Side-chain variants of a minibinder against maleylpyruvate isomerase

The target is maleylpyruvate isomerase from Actinomycetes: MSAPTRTARSVVSDLGVMEREAGMAMATVVSLADDELDRPTGCADWTRADLVTHLTRGAHELADLVGPVSERPTAASTSARELARALDAANRRLSAALSRLRHGAEQETVEVPSYGEVSVYALPALRTAELVVHHHDLSTTWEWHEAAPDALVDAIEARVLRMRAEPTGPGLQVVAREGEEWTVGDGVHRIEGYYEELLPFLARGEVEPGLRIVGEPPTLPAW

The starting design is a 63-residue minibinder: DLNLDDFYSVRIIEQPGKTVTIGYNENGKDDLVHVELVDGDDVDIYIFYYDEDGEILYFTFTR

Folding the sequences together gives this model.
């Protein structure tokens, strides 16, 4: 029931990965023109402005869970400059709030919506998942393999944590050809692939050419 | 302040209130991306620094 001990990497490494993926997403966001902000994204029903606002809100929500709560309203904007400033500030606030994890918090847990009770050491991976998946939603030219391998692993782990928290989701055995494996529930649905093939399926139900699914593809909980 | 001679090649993308300058290394990968955002008298400058494999090292912001 409780969040398991991290088995992949130290929290320091995960914070570094989160910060690099935040930078990559920022590069895309600051490159948007004002007249592009109302365009659709890979996230259904959300414009580019909506998606950036979501990323901004998400950073503040995570920061509020582990540090002083801040009343930072997230207003819609038609200015790429304002959206970029807001996202940068939120990313920096989250990094500052999580910086204490470098000094130890092994027993500390927090309740995260949709994930349940998780170790605070999982929070960088949860943010990395948001950054990687939504960066892909935001940019049609940014391919999944352009995320660092460590970022892809962290995003897969976050998705696994979320699926483990879903009582009606399918049992999965997720097998990375790079070497990691994860089990959700009873593990009856086996999927195999490289990180950049696994994440599109786990996040969006997208089947890349190299992904191997034994039998019929399971229906995954909504992200 | 941006020295274009530091790069193997350069691409400039201009739009109202926004100028993006991309400096490339000799392998065709991003070396640096400079973004200037102008709103009246307000100028924001983001500079993204990349390693030779195309991964971001860090970025700076100036108002």
């Amino acid at each position: 029931m409780s969040a398991p001990t991290r088995t992949a990497r130290s929290v320091v490494s995960d914070l570094g990965v989160m910060e690099r993926e935040a930078g990559m997403a920022m590069a895309t966001v600051v490159s948007l023109a004002d007249d592009e902000l109302d365009r659709p994204t890979g996230c259904a029903d959300w414009t580019r402005a909506d998606l950036v606002t979501h990323l901004t809100r998400g950073a503040h929500e995570l920061a509020d869970l582990v540090g002083p709560v801040s009343e930072r309203p997230t207003a819609a904007s038609t200015s790429a400059r304002e959206l970029a400033r807001a996202l940068d500030a939120a990313n920096r606030r989250l990094s500052a709030a999580l910086s204490r994890l470098r000094h130890g918090a092994e027993q500390e847990t927090v309740e995260v919506p949709s994930y349940g009770e998780v170790s605070v050491y999982a929070l960088p991976a949860l943010r990395t998942a948001e950054l990687v998946v939504h960066h892909h939603d935001l940019s049609t030219t940014w391919e999944w393999h352009e995320a660092a391998p460590d970022a892809l692993v962290d995003a897969i782990e976050a998705r696994v944590l979320r699926m483990r928290a879903e009582p009606t989701g399918p049992g999965l055995q997720v097998v990375a050809r790079e070497g990691e494996e994860w089990t959700v529930g009873d593990g009856v649905h086996r999927i195999e692939g490289y990180y950049e093939e696994l994440l599109p399926f786990l996040a969006r139900g997208e089947v890349e050419p190299g992904l191997r699914i034994v039998g019929e593809p399971p229906t995954l909980p909504a992200w | 302040d941006l020295n274009l001679d530091d790069f193997y090649s350069v691409r400039i993308i201009e739009q109202p209130g926004k100028t993006v300058t991309i400096g490339y290394n000799e392998n065709g990968k991003d070396d640096l991306v400079h973004v200037e955002l102008v709103d009246g008298d307000d100028v924001d400058i983001y500079i993204f620094y990349y390693d030779e494999d195309g991964e971001i090292l860090y970025f700076t912001f100036t108002r």

All structures and outcomes here are computed predictions about the interface, and none has been tested by experiment.

With the starting design as the baseline, the first mutant carries I56→Y. I56 lies in a binder loop and rests against G23 and M24 on a target helix. The mutation is predicted to destabilize the complex. The mutant cannot be placed reliably on the target, so there are no new contacts to explain the loss, and isoleucine stays.

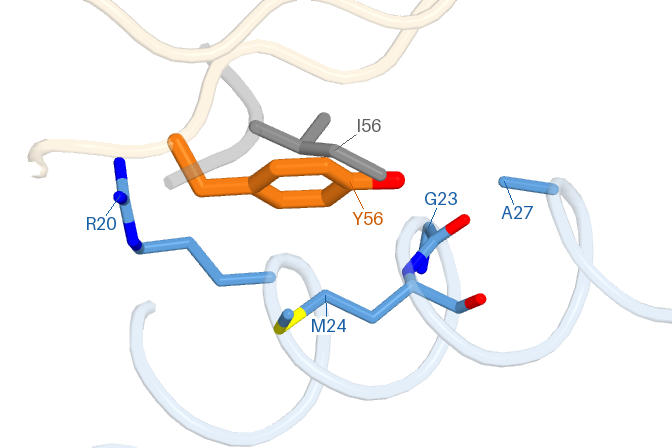
I56→Y is overlaid on the baseline pose, with the old side chain in gray, the new one in orange and target residues R20, G23, M24 and A27 in blue. In every panel, a dashed line is a polar contact in that particular model; the text follows the consensus of the predictions, so the two can differ.

The mutation L57→D changes the neighboring binder residue, a leucine on strand 5 that only grazes target R20. This mutant scores below the baseline and is set aside. An aspartate might seem a natural partner for arginine, but no dependable bound arrangement emerges. One possible reason is that aspartate is poorly suited to a β-strand.

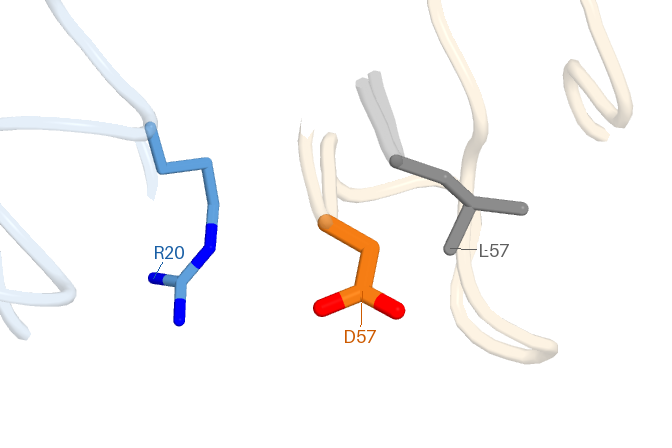
L57→D is shown beside target R20.

On binder strand 4, F48→Y adds a hydroxyl to a ring that lies against target M26, A27 and V30. The modelled interaction gets weaker, and F48 is retained. The mutant's position on the target is uncertain, but those three residues form a nonpolar patch, where a hydroxyl would probably give up water without finding a hydrogen-bond partner.

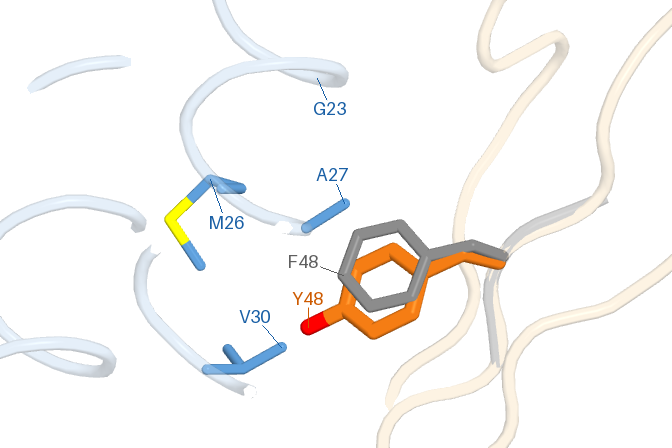
F48→Y is overlaid on the baseline pose near target G23, M26, A27 and V30.

F59→Y makes the same chemical change on binder strand 5, where the phenylalanine touches target G23, M26 and D88. This mutant scores far above the baseline and takes its place. Y59 keeps those contacts and adds a hydrogen bond to D88, while binder Y46 gains one to the backbone of target R85. The contrast with position 48 suggests a rule: a tyrosine hydroxyl pays off when the ring sits at the edge of a nonpolar patch with an acceptor within reach.

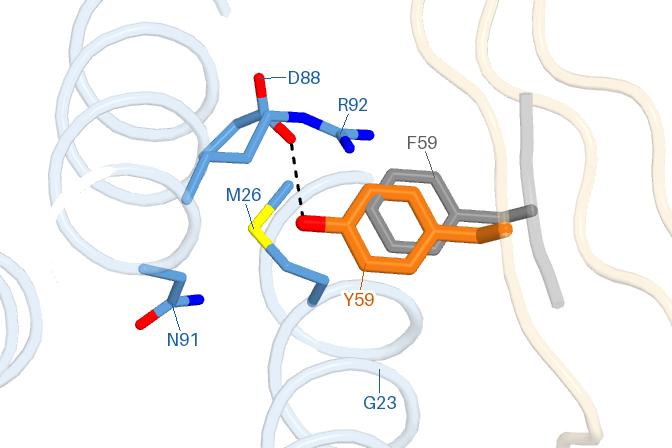
F59→Y is shown with target G23, M26, D88, N91 and R92.

Y59→K exchanges that tyrosine, with its contacts to target G23 and M26 and its hydrogen bond to D88, for a positively charged side chain. The result is expected to be a much weaker binder, and Y59 stays. No trustworthy complex is obtained. Lysine could in principle pair with D88, so the loss suggests that the position also needs a ring to cover the helix surface.

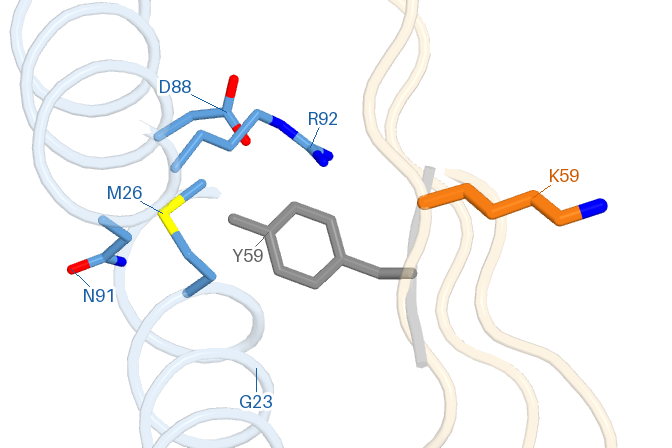
Y59→K is superimposed on the baseline pose among target G23, M26, D88, N91 and R92.

I56→Y is now made in the baseline that contains Y59, again replacing an isoleucine that touches target G23 and M24. Here it is predicted to stabilize the complex, and it is carried forward. Y56 preserves both contacts and also reaches target R20. The same mutation thus has opposite effects in two backgrounds that differ only at position 59. Plausibly, the larger ring helps only once Y59 holds this edge of the binder in place.

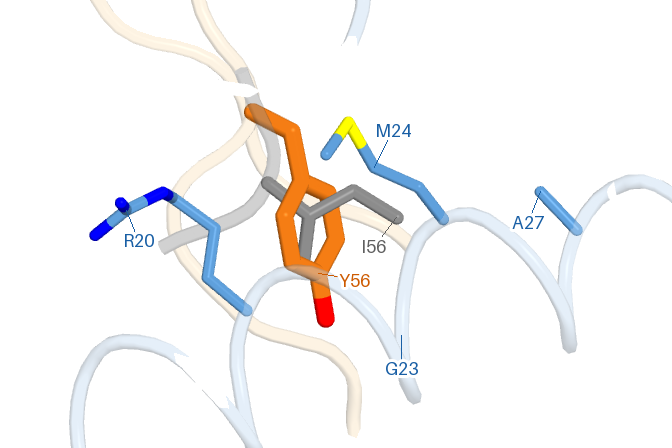
I56→Y is shown with target R20, G23, M24 and A27.

On binder strand 4, D42→Q replaces an aspartate that forms a salt bridge with target R81. The modelled interaction gets much weaker, so D42 remains. The mutant has no well-defined placement on the target. Glutamine can still form hydrogen bonds but is longer and uncharged, which points to the negative charge as the likely requirement beside this arginine.

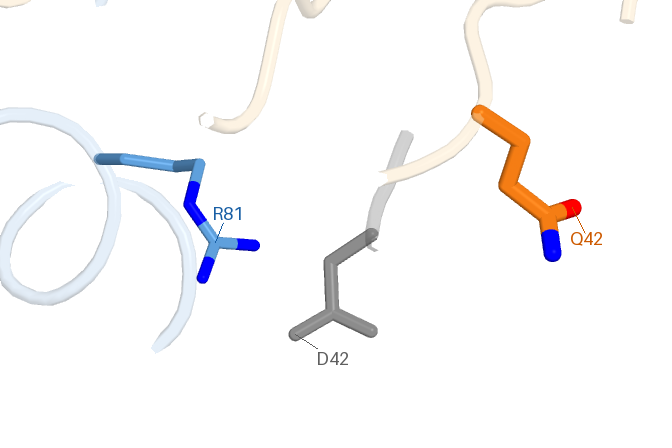
D42→Q is overlaid on the baseline pose next to target R81.

A double mutant combines Y56→G in the binder loop with F61→Y on strand 5. In the baseline, Y56 covers target R20, G23 and M24, and F61 leans on target D88. The pair scores far below the baseline, and neither mutation is kept. G56 makes only glancing contact with R20 and M24, whereas Y61 still touches D88 and gains a hydrogen bond to target R85. Losing the ring at position 56, perhaps with added loop flexibility, is the likelier cause, although the two effects cannot be separated.

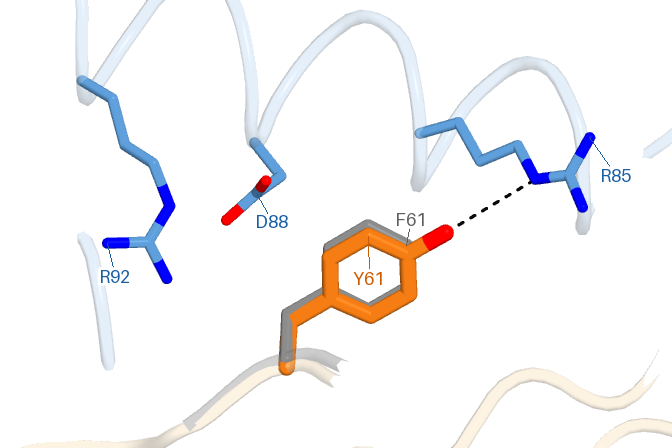
F61→Y, one mutation of the pair, is shown with target R85, D88 and R92.

R63→F alters the binder's C-terminal residue, an arginine that lies against target R85 and brings two positive charges close together. The mutation is predicted to destabilize the complex greatly and is dropped. With no reliable bound structure, the cause is unclear. A bulky nonpolar ring may suit this charged spot so poorly that any relief from repulsion is outweighed.

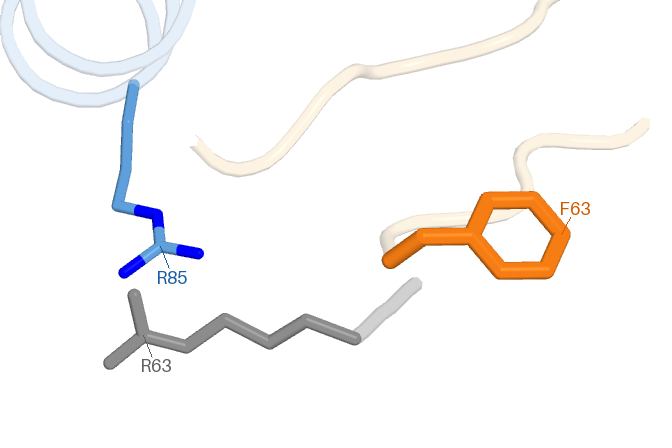
R63→F is superimposed on the baseline pose beside target R85.

On binder strand 3, L37→F enlarges a leucine that touches target R81. The mutant is expected to be a stronger binder and becomes the baseline. F37 contacts target V30 and A80 as well as R81. Nearby, binder D42 gains a backbone hydrogen bond to R81 and binder Y46 reaches target A84, although binder D39 loses its salt bridge to R81 and binder K18 its hydrogen bond to target S31. The ring probably fills space between the two target helices well enough to offset these losses.

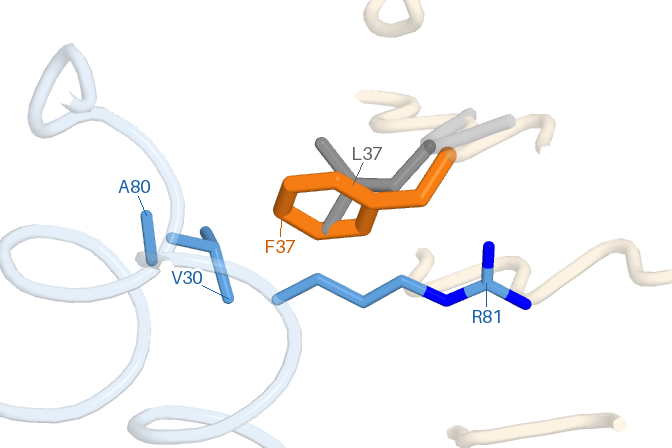
L37→F is shown with target V30, A80 and R81.

R63→S puts a small polar residue at the binder's C-terminus, where the arginine still sits near the like charge of target R85. This mutant scores level with the baseline and is not adopted. S63 forms a hydrogen bond to R85, yet neither that bond nor the removal of the charge brings a clear benefit. The position seems to tolerate polar side chains better than phenylalanine, though that was tested in an earlier baseline.

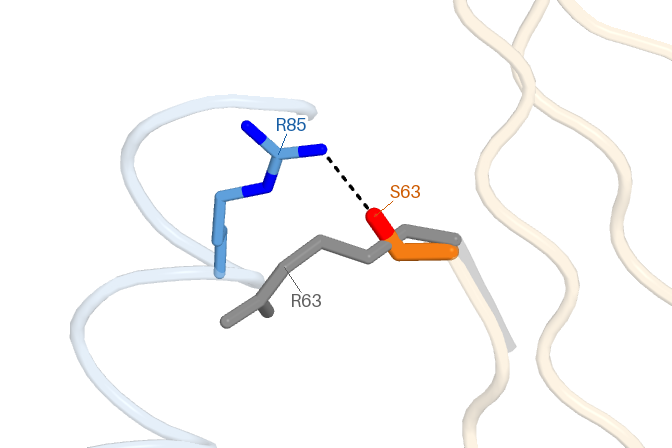
R63→S is shown next to target R85.

V35→I adds one carbon to a binder residue on strand 3 that rests on target V30. The modelled interaction is essentially unchanged, and valine stays. I35 touches the same residue. Elsewhere, salt bridges appear from binder D42 to target R81 and R85 and from binder E55 to target R20, while binder Y46 loses contact with target A84. Either branched side chain apparently covers V30 adequately.

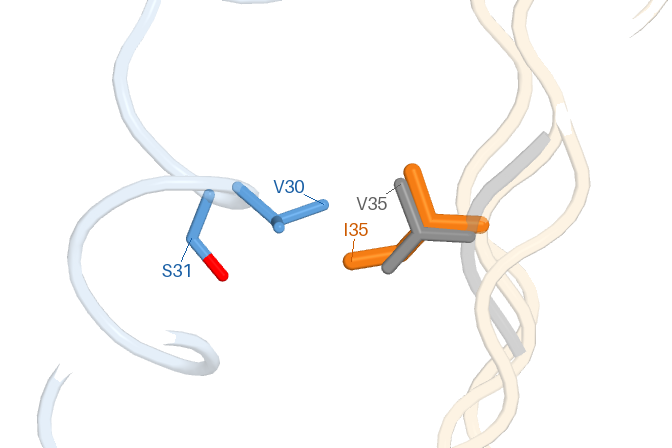
V35→I is shown with target V30 and S31.

Y56→F removes the hydroxyl from the binder loop residue that spans target R20, G23 and M24. Predicted stability stays about the same, so the baseline keeps Y56. F56 touches the same target residues, which suggests that the ring does the work here and the hydroxyl is dispensable. The same hydroxyl therefore appears unfavorable at position 48, valuable at 59 and neutral at 56.

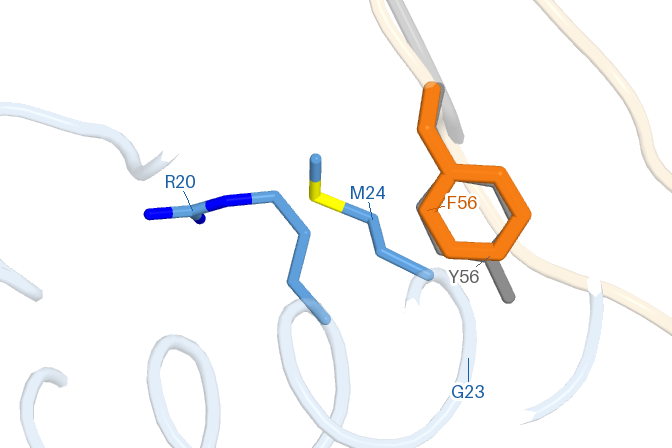
Y56→F is shown against target R20, G23 and M24.

Another double mutant pairs V20→I on binder strand 2 with D30→K in a binder loop. Neither original residue makes a lasting contact with the target. The mutant scores above the baseline, and both mutations are carried forward. I20 now reaches target S31 and binder Q15 settles against target A33, while K30 has no steady partner. A slightly wider interface could account for the gain, but so could an indirect effect of the charge reversal, and neither mutation is tested alone.

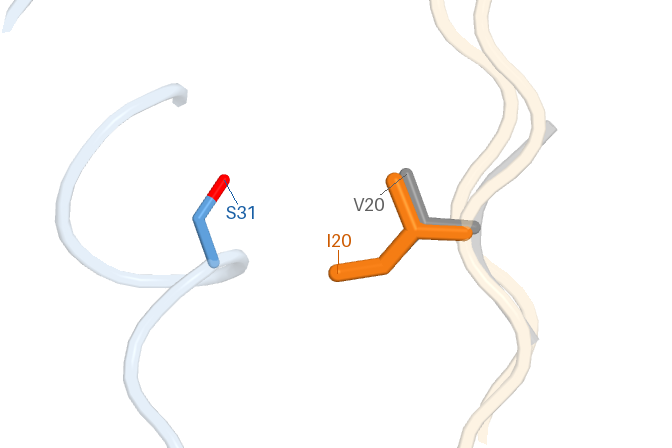
V20→I, one mutation of the pair, is shown beside target S31.

K18→A shortens a lysine on binder strand 2 that donates hydrogen bonds to the backbone of target V30 and L32. The mutant is expected to bind about as well as the baseline, which is left as it is. A18 loses steady contact with the target, while binder Q15 gains a hydrogen bond to the backbone of target S31 and binder D39 regains its salt bridge to target R81. These shifts may compensate, or the lysine's bonds may be worth little in competition with water.

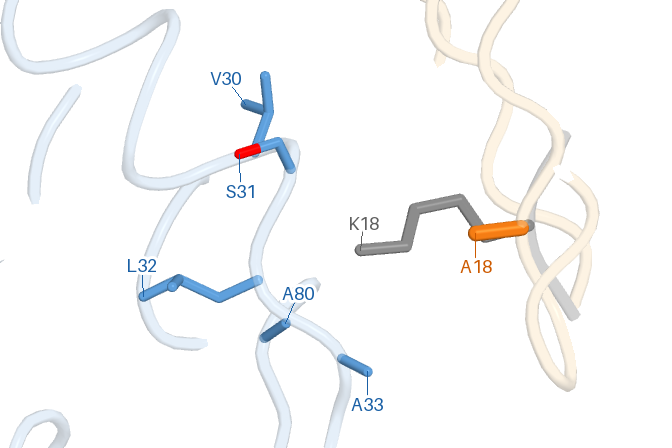
K18→A is shown with target V30, S31, L32, A33 and A80.

On binder strand 3, D39→E lengthens an acidic side chain that only brushes target R81. The modelled interaction gets neither stronger nor weaker, and D39 is retained. E39 does form a salt bridge with R81. That arginine already has binder D42 and D44 nearby, so a further acidic partner may have little to add.

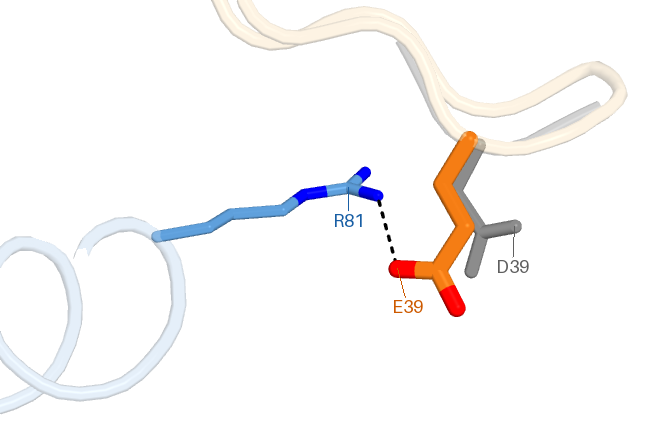
D39→E is shown beside target R81.

Q15→V places a short, branched residue on binder strand 1, where the glutamine touches target A33. The mutant scores about the same as the baseline and is not carried forward. V15 makes no persistent contact with the target, which implies that the contact with A33 contributes little.

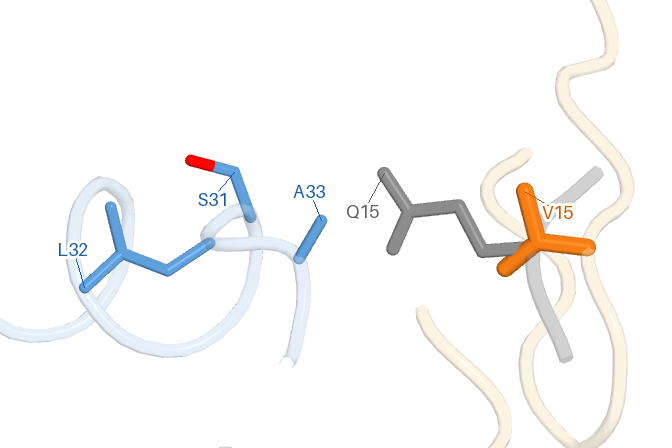
Q15→V is shown with target S31, L32 and A33.

Q15→E keeps the shape of the same binder glutamine beside target A33 but gives it a negative charge. The predicted stability of the complex is again much the same, and Q15 stays. E15 only skims A33. Since neutral polar, nonpolar and acidic residues fare alike, this position is probably peripheral.

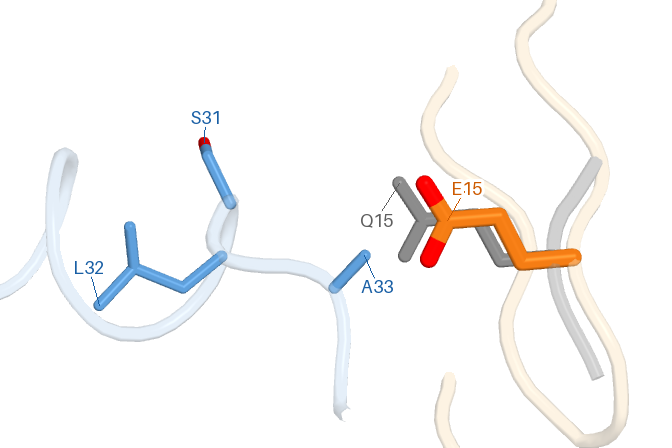
Q15→E is shown near target S31, L32 and A33.

The best design overall carries V20→I, D30→K, L37→F, I56→Y and F59→Y. It scores far above the starting design, and its interface is predicted with confidence.

Its sequence is: DLNLDDFYSVRIIEQPGKTITIGYNENGKKDLVHVEFVDGDDVDIYIFYYDEDGEYLYYTFTR

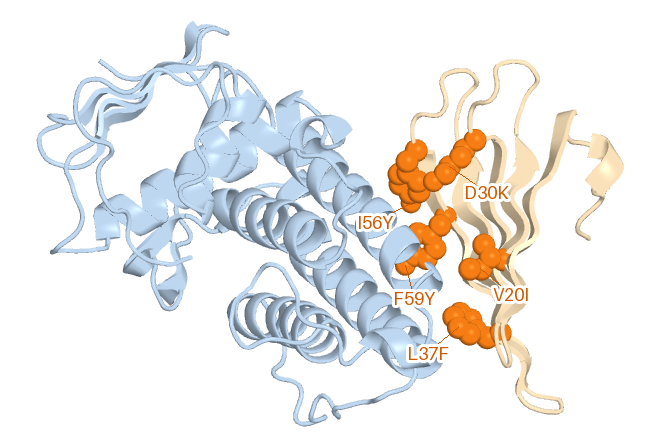
The whole final complex is shown with the target in pale blue, the binder in pale orange and the side chains that differ from the start as orange spheres.

Against this target, the predictions favor a binder that lays aromatic rings over the largely nonpolar helix face running from target G23 to V30. Binder position 48 prefers phenylalanine to tyrosine, and phenylalanine improves on leucine at 37, where it bridges target V30, A80 and R81. Binder Y46 also spans the two helices, though it is never varied. Position 59 favors tyrosine, which combines packing with a hydrogen bond to target D88. With Y59 present, either tyrosine or phenylalanine serves at 56, and valine or isoleucine suffices at 35.

Beside these rings, the predictions favor acidic residues facing target R81 and R85. Binder D42 appears important, and the untested D44 makes similar salt bridges. Binder I20 and K30 are favored as a pair, while positions 15, 18 and 39 tolerate the substitutions tried. The changes to avoid, on this computed evidence, are lysine at 59, glutamine at 42, tyrosine at 48, aspartate at 57, phenylalanine at 63 and probably glycine at 56. An extra hydrogen bond or salt bridge at the rim is not, by itself, predicted to strengthen binding.